Side-chain changes in a nanobody against a sporulation protein

The target was a sporulation protein: MKRALIFVFMLVALAGCNGAKSQSEIEVKPLGNYTAVDQSEAEKAKKHIIQMEEVIEVKAVTLEKDLYLAVKVKHFDRLRLKKIRQNGFRRLEKTFPKKTIHVSTDKKIFMELDKIEKELRKNSITKKELEKRLKKLDEDMKG

The starting nanobody, numbered sequentially along its chain, was: EVQLVESGGGVVQPGGSLRLSCVASRIPVSTISVAWYRQTPGNQRDWLATILSSGSTYYADSVKGRFTVSRDNAKNTVYLQMNSLRPEDTALYYCRDKSSTYWGQGTLVTVSS

A model of the two together, with the target as the first chain:
Amino acid sequence: MKRALIFVFMLVALAGCNGAKSQSEIEVKPLGNYTAVDQSEAEKAKKHIIQMEEVIEVKAVTLEKDLYLAVKVKHFDRLRLKKIRQNGFRRLEKTFPKKTIHVSTDKKIFMELDKIEKELRKNSITKKELEKRLKKLDEDMKG
Amino acid sequence: EVQLVESGGGVVQPGGSLRLSCVASRIPVSTISVAWYRQTPGNQRDWLATILSSGSTYYADSVKGRFTVSRDNAKNTVYLQMNSLRPEDTALYYCRDKSSTYWGQGTLVTVSS
């Protein structure tokens, strides 16, 4: 169930072993040590960031020394968005002094991190593929 | 703005359990991030837990392992299951949509022998 059941066929015989009565809530696995690349530190980062009043949703992925995080916030002007990013960076720098921390409020970056999180959760992305995706993401954050 | 209604508070003995409910109306609870807070008189509200729209959950260290947040989409409700309750858990409990500025009336939990 944890790894194999998430694959391609949600229909897989396992629909018969669950019991439809339990479909009333969505269980989302932590990204920790069940993925091709350990995401425990990304999950810890999300815990710190979701406490911020301005933050509605958060996505994060880590690889090696890099930690990429994006937040969904209420609509704010550019100055306030900058302050939110700076506060997020400051919180994470304290917790992860050896990481290179990348904080974004950009919707495209948020959506890309969401896709990567889903692929990690399904165990459908390799470390090499993750490296390529994060390199592309980093280039997008600079442009 | 989305308004959520808390319920399920009451009086319970130390070591007991209680389940709070947070009911949404007019918007599917699966589309919002919901956070639980508590407040004692004269103090700021303390963050306890959040369930994201994705279903991911996060907890304050003070309640991790004792409290569990969950979501029932069919009932449009978020729950806070509180176990191993202590007198210091006595507070007024709130749930809130993270995108909203609305605070409900709260539901009172009293833990006393």

All the structures and binding effects described here were computed, and none was measured.

1. Arg96Tyr, in the nanobody's CDR3, was predicted to diminish binding greatly. In the starting design, Arg96 formed a salt bridge with target Glu53 and lay near the like charge of target Lys74. With tyrosine, the complex could not be modelled reliably, so either the lost charge or the rigid ring might have been responsible. The starting design remained the parent, the best so far and the basis for the next variant.

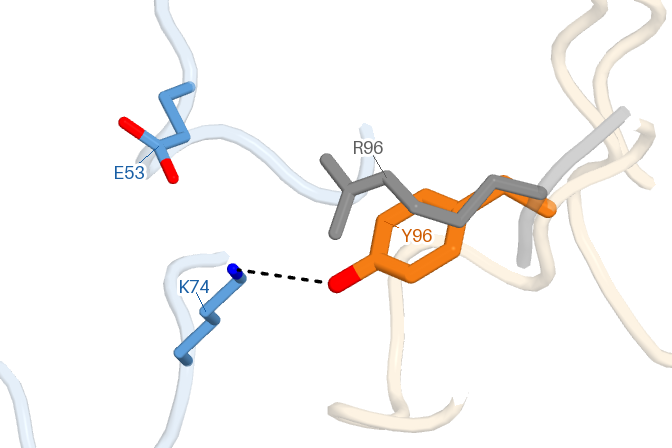
Arg96Tyr is shown with the old side chain in gray, the new one in orange, and target Glu53 and Lys74 in blue. In every panel, a dashed line is a polar contact in that particular model; the text goes by what most predictions agree on, which may be fewer bonds.

2. Ser33Pro/Ser99Arg, in CDR1 and CDR3, was predicted to diminish binding and was dropped. Ser33 had hydrogen-bonded to target Glu57 and the backbone of target Ile56, whereas proline, which cannot donate a hydrogen bond, only grazed them. The backbone of binder Ser53 also lost its bond to Glu57. Arg99 rested against Ile56 as serine had. The missing bonds offered a plausible explanation, but neither change was isolated.

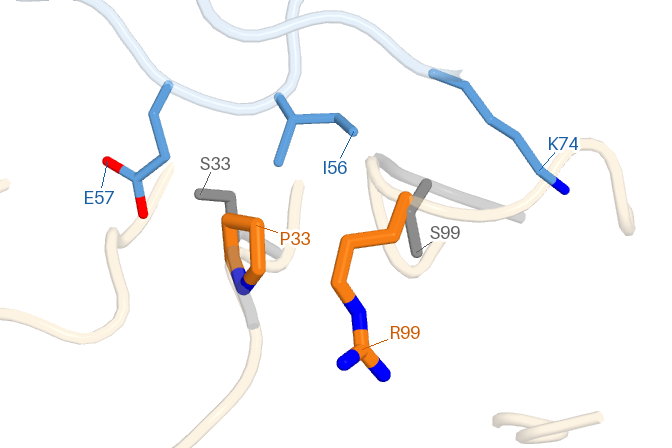
Ser33Pro/Ser99Arg is shown with target Ile56, Glu57 and Lys74.

3. Leu52Val/Arg96Ser, in CDR2 and CDR3, left predicted binding about the same, and the parent stayed. Leu52 had lain against target Ile50 and Glu57, but the shorter valine reached only Glu57. Ser96 gave up the salt bridge to target Glu53 and found no lasting partner. The nanobody shifted, losing hydrogen bonds to target Glu57 and Glu43, while its framework Trp47 gained contact with Ile50. The salt bridge thus seemed dispensable, at least in this combination.

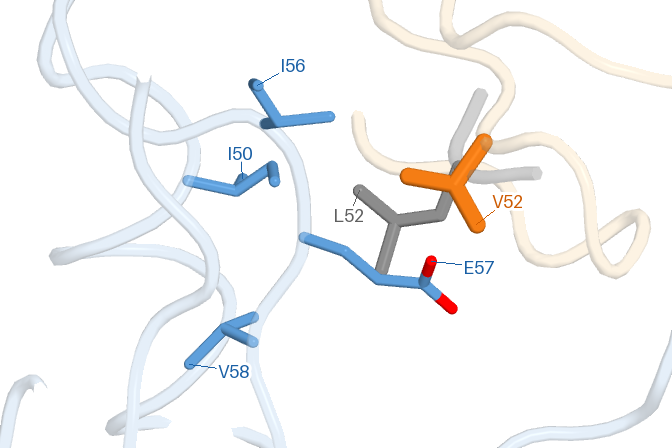
Leu52Val is shown with target Ile50, Ile56, Glu57 and Val58.

4. Ser99Trp was predicted to diminish binding sharply and was discarded. The small CDR3 serine had sat against target Ile56, and the tryptophan variant had no dependable bound arrangement. An indole ring can pair well with isoleucine, but there may have been too little room for one here.

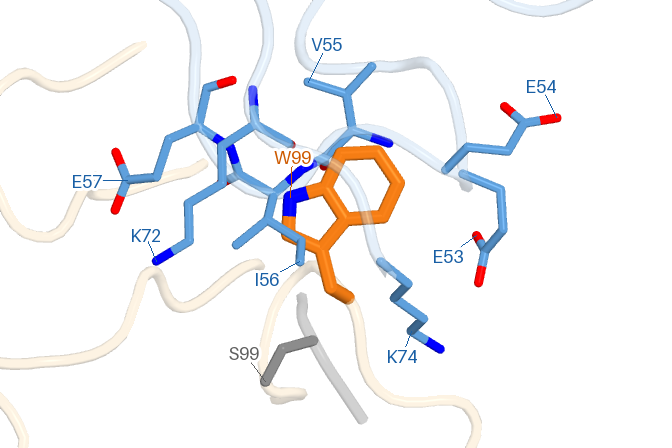
Ser99Trp is laid onto the parent's pose, near target Glu53, Ile56 and Lys74.

5. Together, the changes Ser33Thr/Leu52Tyr were predicted to diminish binding greatly, so neither was kept. In the parent, Ser33 bonded to target Glu57 and the Ile56 backbone, while Leu52 covered target Ile50 and Glu57. Both replacements added bulk around this patch, suggesting crowding, although the modelled complex was too uncertain to show it.

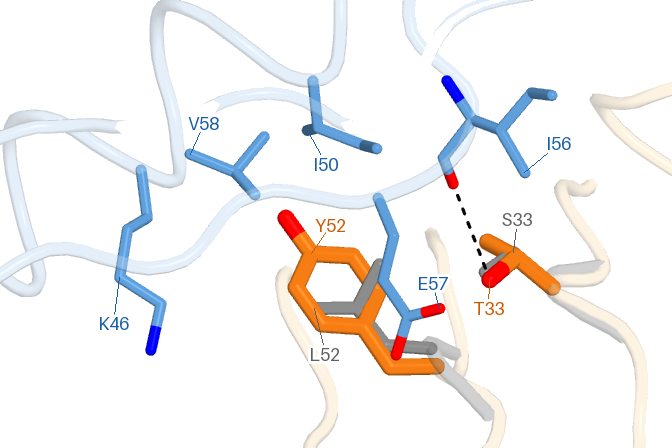
Ser33Thr/Leu52Tyr is shown with target Ile50, Ile56 and Glu57.

6. Ile32Leu/Tyr58Phe, in CDR1 and CDR2, was predicted to boost binding and became the parent. Ile32 had only brushed target Glu57, and leucine made no persistent contact. Phe58 lost the tyrosine's hydrogen bonds to target Glu43 and Lys46 but kept its ring against Lys46, Lys47 and Ile50 on the target helix. Lysine's long hydrocarbon stem can offer a ring a nonpolar surface, much as isoleucine does. The contacts did not explain the gain, and neither change could be credited alone.

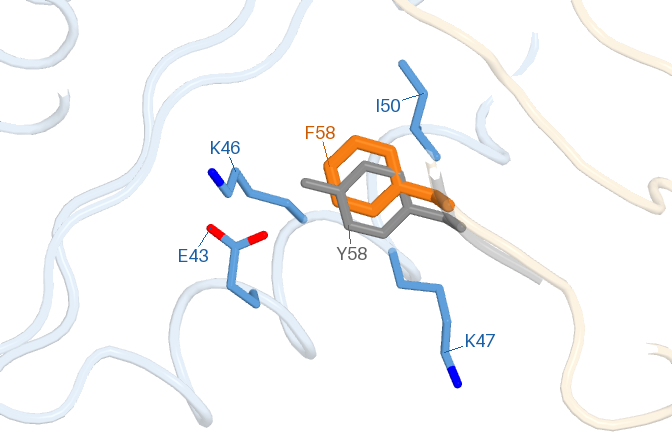
Tyr58Phe is shown with target Glu43, Lys46, Lys47 and Ile50.

7. On its own, Leu52Tyr was predicted to diminish binding severely and was set aside. Leucine had fitted against target Ile50 and Glu57, whereas tyrosine left the nanobody without a credible placement. This change could therefore have been enough to account for variant 5, probably because the ring was too large for the site.

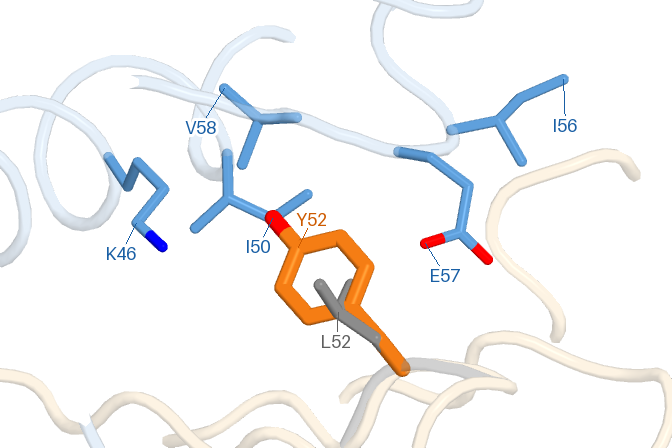
Leu52Tyr is laid onto the parent's pose, near target Ile50, Glu57 and Val58.

8. Leu52Thr was predicted to boost binding and was carried forward. Threonine gave up leucine's contact with target Ile50 but stayed against target Glu57 and added a hydrogen bond to it. Binder Ser54 also gained a bond to Glu57, while Ser53 lost its backbone bond there and Ser99 eased away from target Ile56. A small hydroxyl-bearing residue apparently suited the glutamate's carboxylate better than a purely nonpolar one.

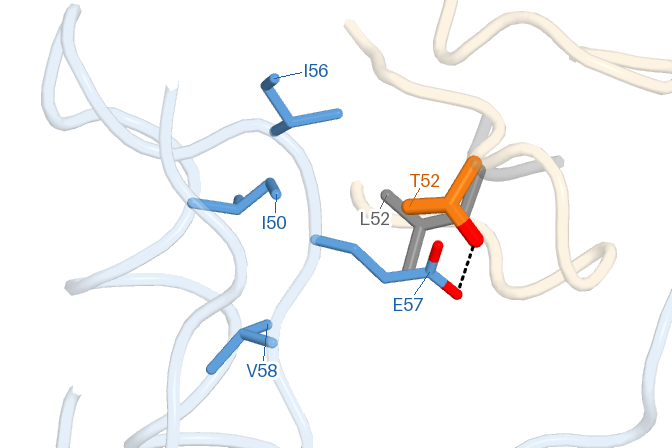
Leu52Thr is shown with target Ile50, Ile56, Glu57 and Val58.

9. The pair Phe58Trp/Ser99Asn was predicted to diminish binding greatly and was not retained. Trp58 kept the contacts with target Lys46, Lys47 and Ile50 but lost one that phenylalanine made in this parent with target Val58. Asn99 pressed against target Ile56 and Lys74, which serine had only skimmed, and the nanobody moved. Either larger side chain might have pushed it out of a better fit.

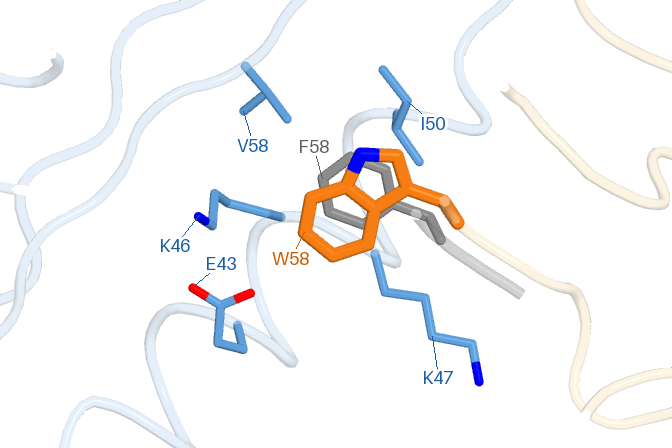
Phe58Trp is shown with target Lys46, Lys47, Ile50 and Val58.

10. With Ser53Gly/Phe58Tyr, both in CDR2, predicted binding was essentially unchanged, and the parent stood. Glycine lost the serine's hydrogen bond to target Glu57. Tyrosine stayed against target Lys46, Lys47 and Ile50, though not Val58. Unless the changes offset each other, the Ser53 bond mattered little, perhaps because neighbouring binder residues also engaged Glu57.

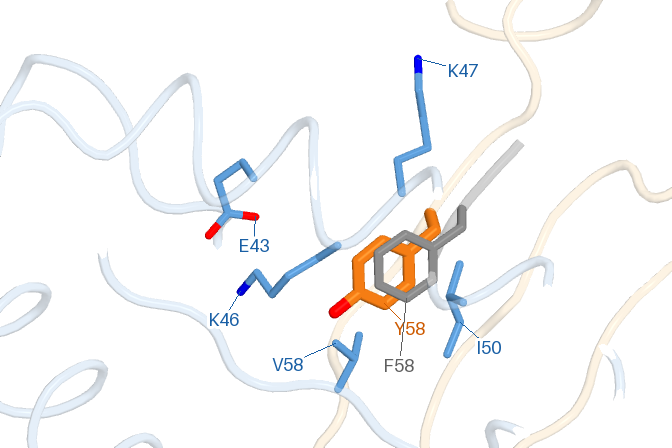
Phe58Tyr is shown with target Lys46, Lys47, Ile50 and Val58.

11. Ser99Ile was predicted to diminish binding steeply and was rejected. Serine had made only glancing contact with target Ile56 and Lys74. Isoleucine leaned on Ile56 and formed a backbone hydrogen bond with Lys74, but the nanobody was displaced. As with tryptophan here, extra bulk seemed to cost more in overall fit than local contacts could repay.

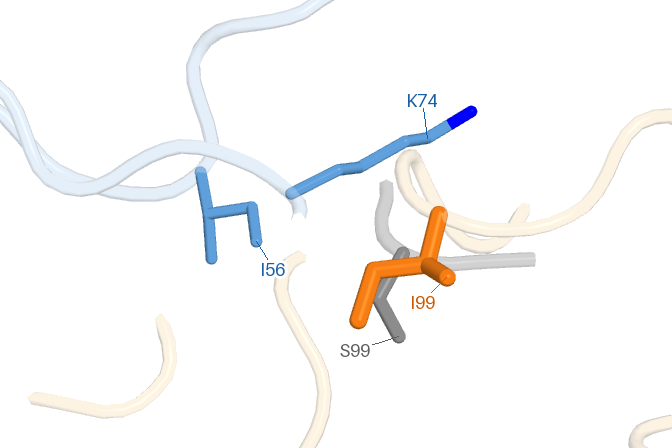
Ser99Ile is shown with target Ile56 and Lys74.

12. Thr52Ile/Phe58Leu was predicted to diminish binding greatly, leaving the parent in place. Isoleucine still touched target Glu57 but had no hydroxyl to bond with it. Binder Ser54 lost its bond to Glu57 too, although Ser53 regained its backbone bond and Ser99 its contact with target Ile56. Leu58 reached target Lys46 and Ile50 but no longer Lys47 or Val58. The thinner polar network, the missing ring or both could have been responsible.

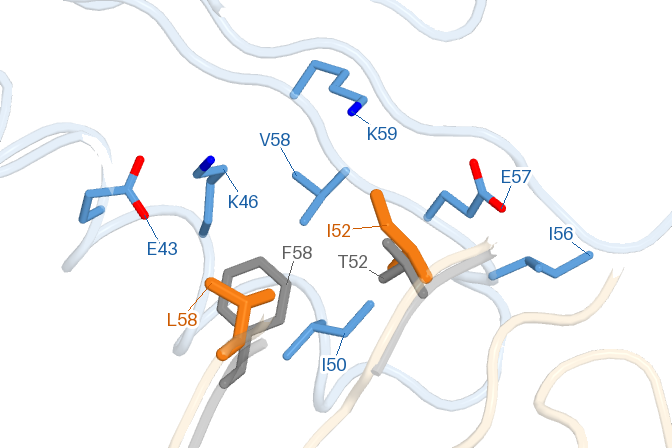
Thr52Ile/Phe58Leu is shown with target Lys46, Ile50, Glu57 and Val58.

13. Arg96Tyr, made this time in the current parent, was predicted to diminish binding and was not adopted. The salt bridge to target Glu53 gave way to a marginal contact. Since serine had been tolerated in variant 3 alongside another change, the penalty may have reflected an awkwardly placed ring as well as lost charge.

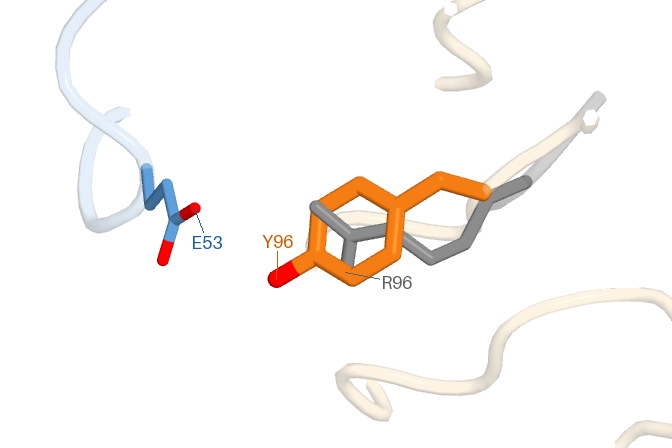
Arg96Tyr is shown with target Glu53.

14. Ser33Asp/Ile51Trp, in CDR1 and CDR2, was predicted to diminish binding drastically and was dropped. Ser33 had nestled against target Ile56 and bonded to its backbone, while Ile51 had no stable target contact. No trustworthy complex emerged for the variant. Aspartate might have been repelled by target Glu57, or tryptophan might have distorted CDR2, but these possibilities could not be separated.

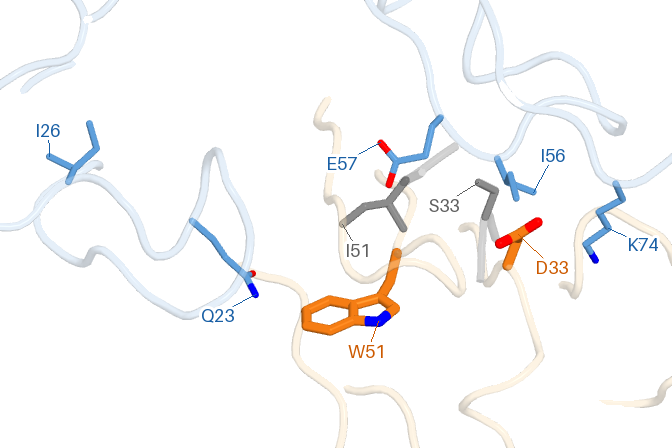
Ser33Asp/Ile51Trp is shown with target Gln23, Ile26, Ile56, Glu57 and Lys74.

15. In CDR2, Thr50Ile was predicted to boost binding, and this variant became the parent. Both the old and the new side chain lay against the target's own Ile50. With the partner unchanged, the likely benefit was a better chemical match, as a partly polar residue gave way to a larger hydrocarbon facing a hydrophobic spot.

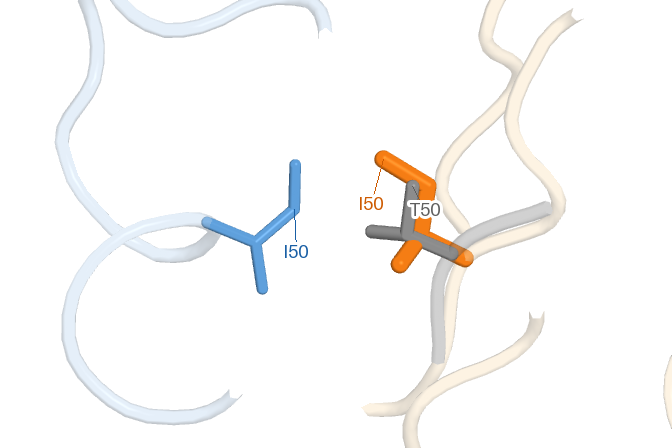
The binder's Thr50Ile change is shown with target Ile50.

16. Tyr59Asp, in CDR2, made no appreciable difference to predicted binding and was not kept. Tyrosine had lightly touched target Glu27 and Lys47, whereas aspartate formed a salt bridge and a backbone hydrogen bond with Lys47. The cost of pulling charged groups from water may have cancelled the attraction, and Lys47 already had a partner in binder Asp61.

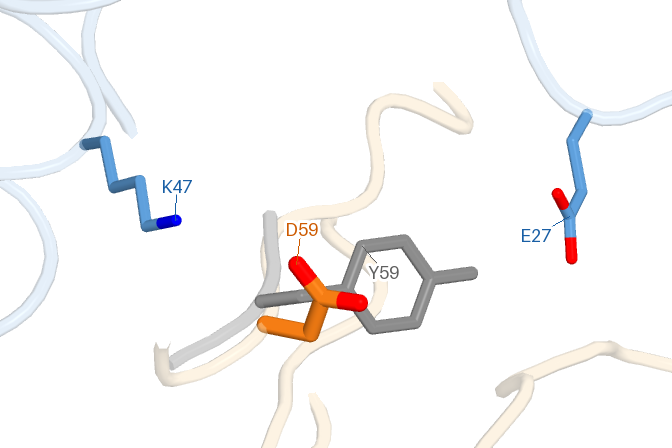
Tyr59Asp is shown with target Glu27 and Lys47.

17. With Phe58Tyr alone, predicted binding held about level, and the parent was retained. Both rings lay against target Lys46, Lys47 and Ile50, although only phenylalanine also reached Val58. The hydroxyl seemed to matter little here, which agreed with variant 10 and cautioned against crediting the gain in variant 6 to its removal.

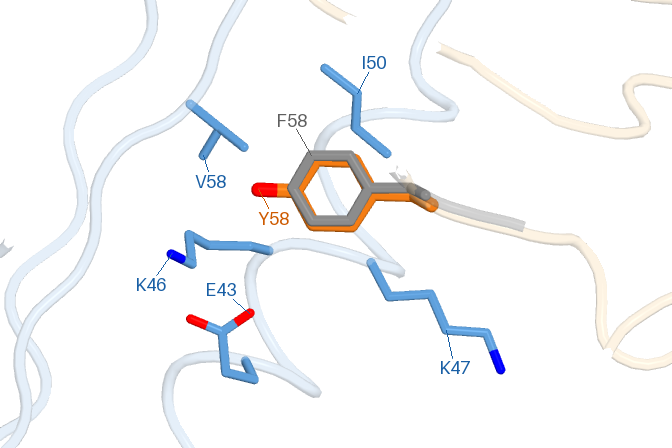
Phe58Tyr is shown with target Glu43, Lys46, Lys47, Ile50 and Val58.

The best design overall was variant 15, whose accumulated changes, Ile32Leu/Thr50Ile/Leu52Thr/Tyr58Phe, were predicted to boost binding greatly over the start, with a confidently modelled interface. Its sequence was: EVQLVESGGGVVQPGGSLRLSCVASRIPVSTLSVAWYRQTPGNQRDWLAIITSSGSTFYADSVKGRFTVSRDNAKNTVYLQMNSLRPEDTALYYCRDKSSTYWGQGTLVTVSS

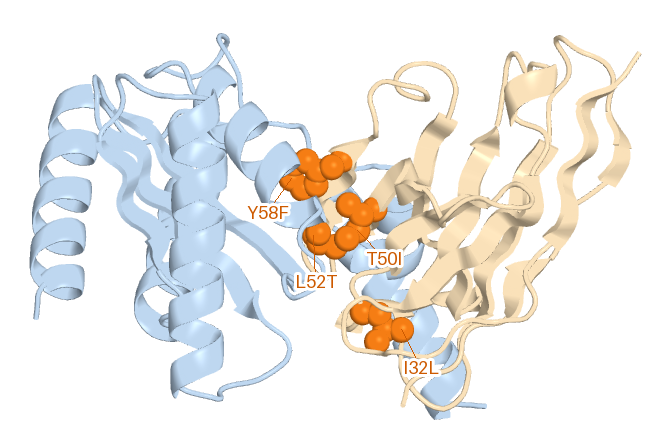
The final complex is shown with the target in pale blue, the binder in pale orange and the changed side chains as orange spheres.

Against the target helix, the predictions favored nonpolar side chains: isoleucine at binder position 50, facing target Ile50, and phenylalanine or tyrosine at 58, across target Lys46, Lys47 and Ile50. Framework Trp47 and Asp61 met target Gln51 and Lys47 respectively, but were never varied.

Along the target strand, the predictions favored small hydrogen-bonding residues. Binder Ser33 bonded to the backbone of target Ile56, and Thr52, Ser53 and Ser54 surrounded target Glu57, with Ser53 apparently replaceable. In CDR3, serine suited position 99, and Arg96 paired with target Glu53, though that bridge did not appear essential. Binder Lys98, also never varied, bonded to the backbone of target Ile50, Met52 and Val55.

The predictions argued against tyrosine at binder positions 52 and 96 and bulky residues at 99. Replacing Ser33, or placing tryptophan or leucine at 58, also fared poorly, although these were tried only alongside other changes. Overall, they favored matching each side chain's size and polarity to its patch of the target over simply adding contacts.